# Editing an antibody against a cupin domain protein

A lysine on a loop of the target offers a binder both a positive charge to pair with and a hydrocarbon stem to lean on. The target is an (S)-ureidoglycine aminohydrolase cupin domain-containing protein from Pseudomonadota, and the binder is an antibody Fv. Every structure and outcome here reflects a computed view of the interface, not a laboratory result.

Target: MQPIHFKLEGDAQFGEAKPLGKPVGVPIAQARLALNEEVPQADIGFWECTVGSFEREIMQAEYSYFLKGAGRFTPVGGETIEFKAGDSMYFSANTHGVWEVDEPVCKTYVIFKDSAQ

Starting design: VH: EVQLVQSGAEVKKPGASVKVSCKASGYTFKRDYIHWVRQAPGQGLEWIGGIRISGGTTKYRQKFQGRVTMTADTSTSTVYMELSSLRSEDTAVYYCARQLVIGSWSFSGFGFDVWGQGTLVTVSS VL: DVQVTQSPSSLSASVGDRVTITCRSSQSNRGGGRRVKISWYLHKPGKAPQLLIYEDVIRDSGVPDRFSGSGSGTDFTLTISSLQPEDFATYYCMQNYRLLQTFGQGTKVEIK

Predicted structure:
């Protein structure tokens, strides 16, 4: 099987930006994807997000590595986690919380699919 | 600016097939979904199915399974919907529509933000 | 089978009225079933449908702030805070469950 080569080269590879989740105040963060691929076990790609805050339910387990940006994530019932470029995070399925993006984010992600046997 | 432009109106006899095209412009034709929705006279909107442009993965509403085929041609930025074994109740305006993906295919909450102009398909003896 | 029921099927209203349309899913959004998201559309004869609200609550770009979405679980609401002349149309909710998209039957908003 030929590997999938993810080579992020620039702005033209990204789709249109839109708000997601439930925005909290202003500015309203906008997110967009690049090079998103669906494989049998996961969705993989690049995610960018502008400055702003929003509530979001992370419905599937996710591993992310931050290429750019800074901010924090506060899970419901948990402590705030600050992140910056060079960090990675793992979110279990059904993690609900608030994203606060202070500097525009770019991250690569693996979103794990539900088992489908 | 993202636009979806559909092929022109069709008149068909029962038992025939129709193939409607939907050409995308104004964005990189990649990873979004294109969906097909129809409205028969006097009826509401009805989802037919959708296709992921990259890779060609399709899902169809059960009632159309076996009669509908959706394909994508990335070289021309065009998707096609073919509906076979036409009946008079298939008379409708057929729309293509874009759905952005942020997250997994299974849990996309984004709506259909860009729509084609519609294609009238008339099935009559 | 996922079903989506809109209410009412039609209503009469005057310019300036507050209008509320509801959408009920046969599938729970949070009760241990799979997740469901709702979007709302405006549809006028001879025109393509127009997205108003997605992800239950987010107005699409260019949609006036008199339109708002709310709801959770199986019950979702589109509210028009002060009806304008251009708002007389048929409104649809749509949900996805797993990989299926399902429209409600529509709500026709007519001038009184």
């Amino acid at each position: 099987m030929q590997p999938i080569h993810f080579k992020l080269e620039g702005d033209a590879q990204f789709g249109e930006a839109k708000p997601l989740g439930k925005p909290v105040g202003v500015p309203i963060a906008q997110a967009r994807l690049a090079l998103n691929e669906e494989v049998p076990q996961a969705d993989i790609g690049f995610w960018e997000c502008t400055v702003g805050s929003f509530e979001r339910e992370i419905m599937q387990a996710e591993y992310s590595y931050f290429l750019k940006g800074a901010g924090r994530f506060t899970p419901v019932g948990g402590e705030t986690i600050e992140f910056k470029a060079g960090d990675s995070m793992y979110f279990s399925a059904n993690t609900h919380g608030v994203w606060e993006v202070d500097e525009p984010v770019c991250k690569t992600y693996v979103i794990f699919k539900d088992s489908a046997q | 600016e993202v636009q979806l432009v559909q092929s022109g109106a069709e008149v068909k006899k029962p038992g025939a097939s129709v193939k409607v095209s939907c050409k995308a412009s104004g964005y990189t034709f990649k990873r979004d979904y294109i969906h097909w929705v129809r409205q028969a006279p006097g009826q509401g909107l009805e989802w037919i199915g959708g296709i992921r442009i990259s890779g060609g993965t399709t899902k169809y509403r059960q009632k159309f399974q076996g009669r509908v085929t959706m394909t994508a041609d990335t070289s021309t930025s065009t998707v096609y919907m073919e509906l076979s074994s036409l009946r008079s109740e298939d008379t409708a305006v057929y729309y293509c529509a874009r759905q952005l993906v942020i997250g997994s295919w299974s849990f996309s909450g984004f709506g259909f933000d860009v729509w084609g102009q519609g294609t009238l398909v008339t099935v009559s003896s | 089978d996922v079903q989506v029921t809109q209410s009412p099927s039609s209503l009469s209203a005057s310019v300036g009225d507050r209008v509320t349309i509801t959408c009920r899913s046969s599938q729970s959004n949070r009760g241990g079933g799979r997740r469901v998201k709702i979007s709302w559309y405006l549809h006028k004869p001879g025109k393509a449908p127009q997205l108003l609200i997605y992800e239950d609550v987010i107005r699409d770009s260019g949609v006036p702030d008199r339109f708002s979405g709310s709801g959770s679980g199986t019950d979702f609401t589109l509210t028009i805070s002060s009806l304008q002349p251009e708002d007389f149309a048929t409104y649809y909710c749509m949900q996805n469950y797993r990989l299926l998209q399902t429209f409600g039957q529509g709500t026709k908003v007519e001038i009184k």

Numbering runs sequentially along each chain. Binder residues carry VH or VL; all others, including that lysine, K18, belong to the target. Each round edits the parent, the best design so far.

## Round 1: VH R31Q and VH S104K

With VH R31Q and VH S104K included, the binder is predicted to underperform the parent. VH R31 pairs with E37 and hydrogen-bonds to the N36 backbone, whereas glutamine only rests against N36. VH K104 trades a hydrogen bond to Q60 for a salt bridge with D43, and the pose shifts. The new bridge apparently cannot repay the losses, and the parent stays.

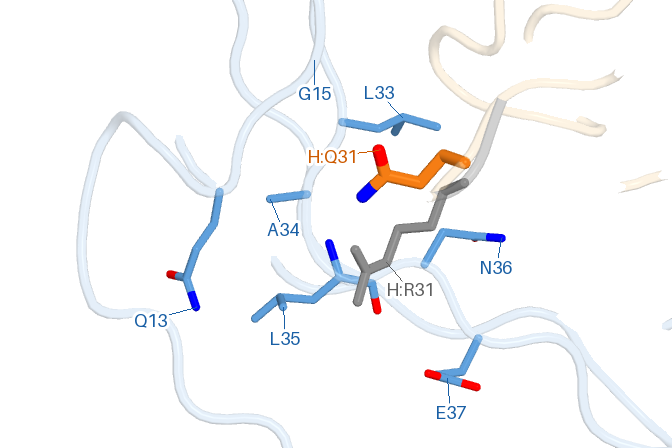
VH R31Q, old side chain gray and new orange, with target L35, N36 and E37 in blue. Only one of the repeated predictions is pictured each time, with dashes for its possible hydrogen bonds; only those that persist from model to model count as bonds in the text.

## Round 2: VH R98G and VH I102N

With VH R98G and VH I102N, predicted affinity falls. In the parent, VH R98 pairs with E16, and VH I102 nestles against L20, A31 and L33. The variant cannot be placed reliably, but removing a charge pair and offering an amide to a nonpolar patch could both hurt. Neither edit is kept.

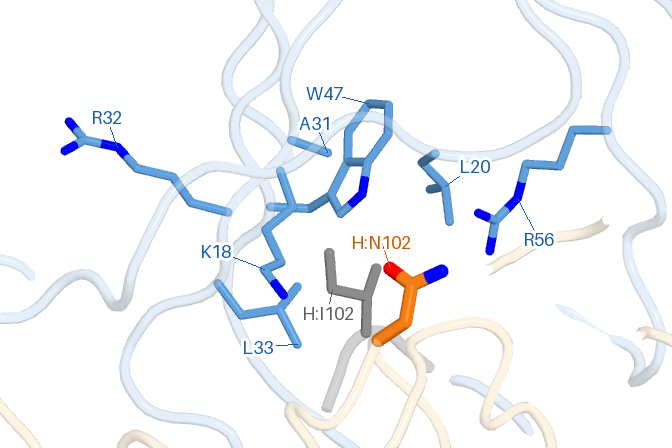
VH I102N with target L20, A31 and L33.

## Round 3: VH F107D, VL R30E and VL G33Y

The takeaway for VH F107D, VL R30E and VL G33Y is that predicted binding improves. VL Y33 reaches H96, where glycine had no lasting contact, a plausible source of the gain. VH D107 retains M59, loses Q60 and sits near the like-charged E57. VL position 30 has no steady partner either way. The pose also shifts, so credit is shared, and this variant becomes the parent.

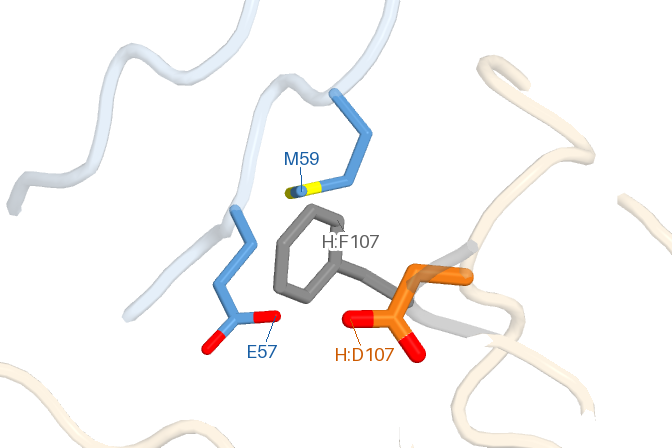
VH F107D with target E57 and M59, the old binder overlaid on the new pose.

## Round 4: VH S104W and VL R98F

The modelled effect of VH S104W and VL R98F is sharply reduced target engagement. Tryptophan gives up serine's hydrogen bond to Q60 and spreads over E57 through Q60 and I111, while VL F98 newly touches M59. These rings may be too bulky or too nonpolar here, despite the added contact. Both are dropped.

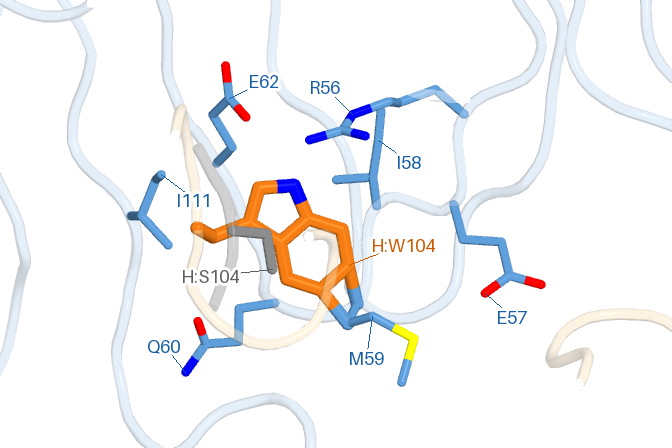
VH S104W with target I58, M59, Q60 and I111.

## Round 5: VH L100F and VL D60G

Given VH L100F and VL D60G, the variant is expected to fall short of the parent. Phenylalanine lies against K18 as leucine does, but glycine removes the salt bridge from VL D60 to that lysine, and VH F110 loses touch with it too. A looser hold on K18 is the likely cost. The parent stands.

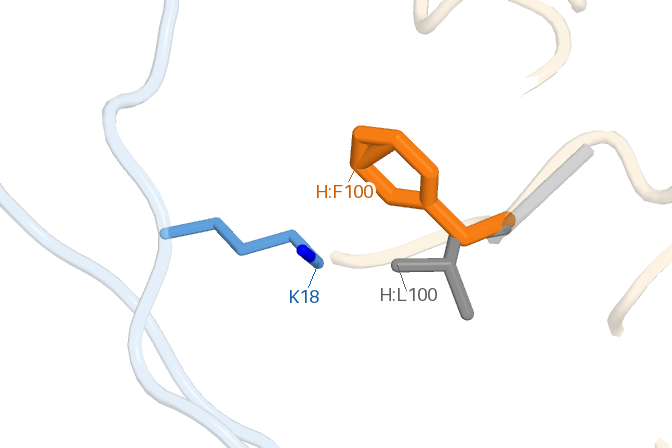
VH L100F with target K18.

## Round 6: VH F110D and VL K37N

VH F110D with VL K37N is predicted to bind more loosely than the parent. Aspartate replaces ring contacts on K18 and L20 with a salt bridge to K18, but VH D113 loses its own bridge there. VL N37 also forfeits a pairing with E57. The added acid seems merely to displace an existing partner, and both edits are discarded.

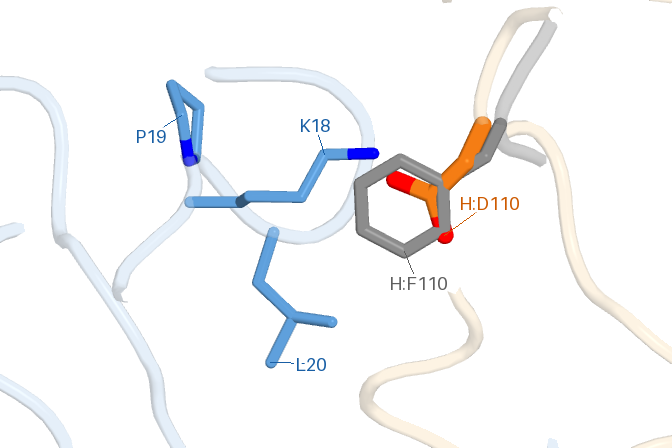
VH F110D with target K18, P19 and L20.

## Round 7: VH S106D and VL I58F

As long as VH S106D and VL I58F are included, the binder is predicted to trail the parent. VH D106 settles against M59, which serine only grazes, and VL F58 keeps isoleucine's partners, P19 and P23. Contacts with R32 and K22 slip elsewhere, but no clear cause emerges. Neither edit carries forward.

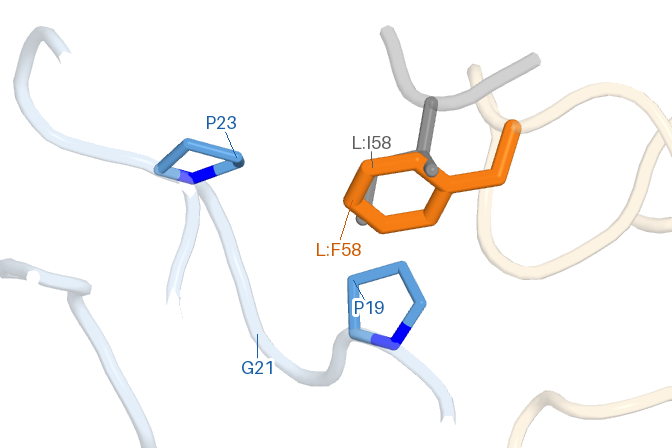
VL I58F with target P19, G21 and P23.

## Round 8: VH S104Q and VL Y33H

With VH S104Q and VL Y33H, computed affinity rises. Where serine bonds only to Q60, VH Q104 hydrogen-bonds to E62 and the backbone of M59 and Q60, while lying against I58 and I111. Glutamine's longer reach and an amide that both donates and accepts bonds probably explain the gain, since VL H33 only skims H96 and E57. Both edits enter the parent.

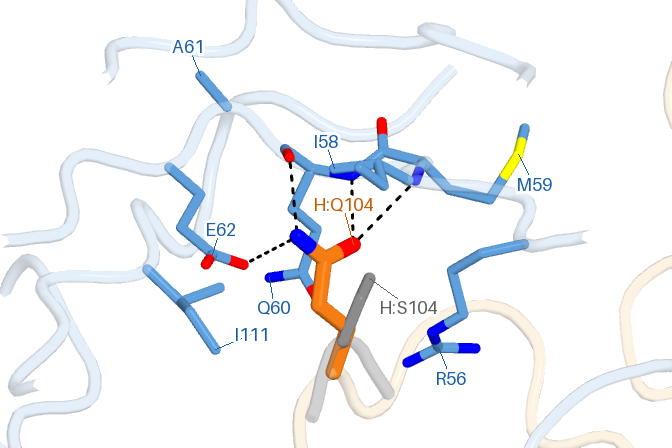
VH S104Q with target M59, Q60, E62 and I111.

## Round 9: VH L100F, VH I102T and VH W105M

For VH L100F, VH I102T and VH W105M, the takeaway is that modelled binding deteriorates. VH F100 still touches K18. VH T102 keeps A31 and gains a backbone hydrogen bond to W47, but releases R32 and L33. VH M105 loses the bond its backbone made to Q60, and the pose shifts. Thinner packing may contribute; the parent is retained.

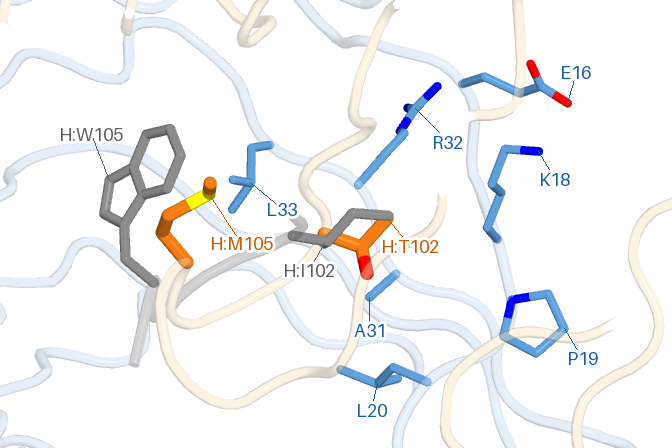
VH I102T and VH W105M with target A31, R32 and L33.

## Round 10: VH S54Y, VH Q104S and VL V57L

Under VH S54Y, VH Q104S and VL V57L, predicted engagement is greatly reduced. Serine at VH 104 shrinks glutamine's network to a bond with Q60, and VH Y54 touches E38 without the former hydrogen bond. VL L57 keeps K22 and P23. The result supports glutamine's value without isolating it, and all three edits are dropped.

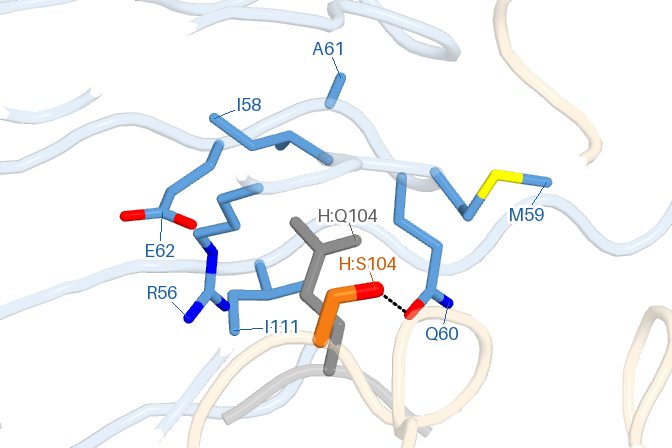
VH Q104S with target M59, Q60 and E62.

## Round 11: VH R98G and VL Y54D

Given VH R98G and VL Y54D, the variant is expected to fall far short of the parent. The edits remove the side chains that pair with E16 and hydrogen-bond to the P19 backbone. No dependable pose results, so a lost grip on this loop is only an inference. The parent is unchanged.

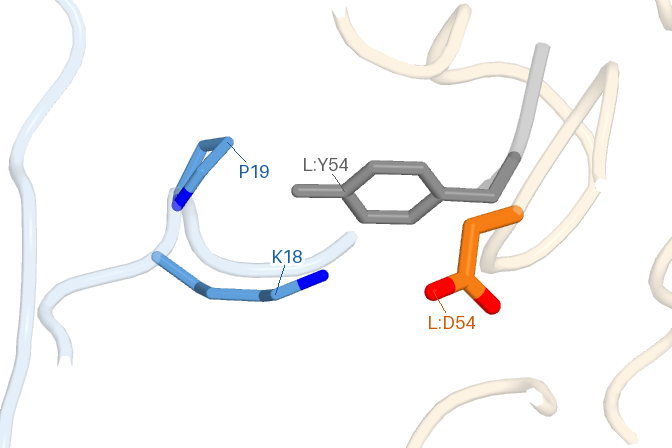
VL Y54D with target K18 and P19.

## Round 12: VH R98L, VH I102Y and VH W105T

VH R98L, VH I102Y and VH W105T together are predicted to bind much more loosely than the parent. Leucine cannot pair with E16, tyrosine leaves A31, R32 and L33 for K18, and threonine only brushes M59 and Q60. VH Q104 also loses part of its network, suggesting that the disturbance spreads along CDR-H3. None is kept.

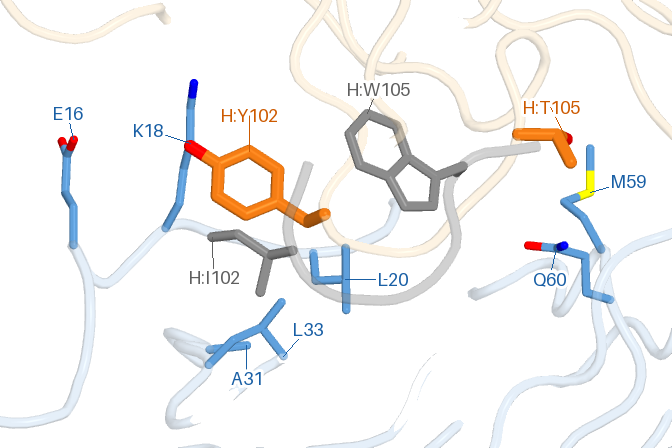
VH I102Y and VH W105T with target K18, A31, L33 and Q60.

## Round 13: VH W105P and VL H33Y

With VH W105P and VL H33Y included, the binder is predicted to outbind the parent. VH P105 exchanges a backbone bond to Q60 for contact with I111, and its ring may stiffen the loop beside VH Q104. VL Y33 restores packing against H96, while VH K30 gains a salt bridge with E37. Either edit could contribute, and both join the parent.

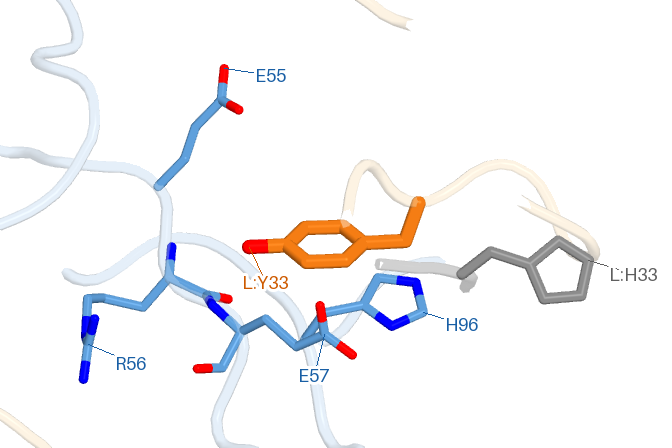
VL H33Y with target E57 and H96.

## Round 14: VH P105M and VL V57I

With VH P105M and VL V57I, predicted affinity falls steeply. Methionine loses proline's contact with I111, and neighbouring VH S106 loses its hydrogen bonds to Q60. VL I57 keeps K22 and adds P23. This fits a loop-shaping role for proline, although both variants that enlarge VL V57 fare very poorly. The parent stays.

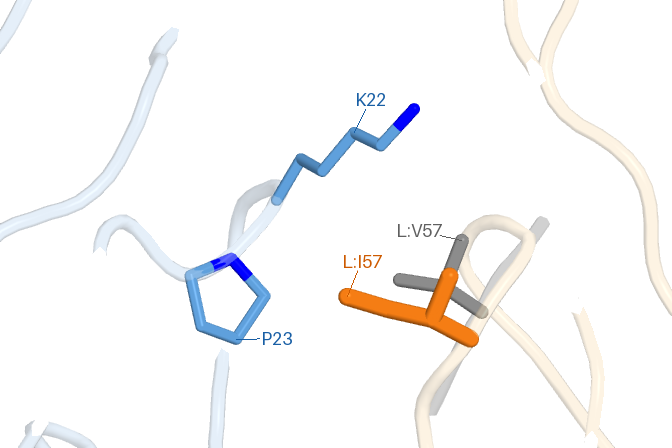
VL V57I with target K22 and P23.

## The final design

The best design comes from round 13 and is predicted to bind far better than the start. It carries VH S104Q, VH W105P, VH F107D, VL R30E and VL G33Y.

Final design: VH: EVQLVQSGAEVKKPGASVKVSCKASGYTFKRDYIHWVRQAPGQGLEWIGGIRISGGTTKYRQKFQGRVTMTADTSTSTVYMELSSLRSEDTAVYYCARQLVIGQPSDSGFGFDVWGQGTLVTVSS VL: DVQVTQSPSSLSASVGDRVTITCRSSQSNEGGYRRVKISWYLHKPGKAPQLLIYEDVIRDSGVPDRFSGSGSGTDFTLTISSLQPEDFATYYCMQNYRLLQTFGQGTKVEIK

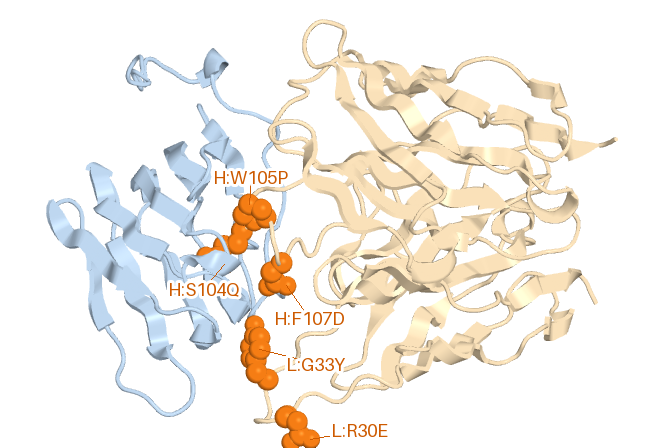
The final complex, target pale blue and binder pale orange, with side chains that differ from the start as orange spheres.

## What this target wants

Because edits come in groups, preferences at single positions are inferences. Around K18, the predictions favor nonpolar packing from VH L100 and VH F110, with acids at VH D113 and VL D60. Nearby, they favor VH R98 pairing with E16, VL Y54 bonding to the P19 backbone, and aliphatic VH I102 against A31.

Along I58 to E62, they favor the amide of VH Q104, with VH P105 beside it on I111. At the edges, they favor aromatic VL Y33 on H96, VH R31 by N36, and small, polar VH S54 at E38.

They disfavor variants that remove VH R98, put polar or aromatic residues at VH 102, place lysine or tryptophan at VH 104, enlarge VL V57 or VL I58, or trade the packing around K18 for another acid.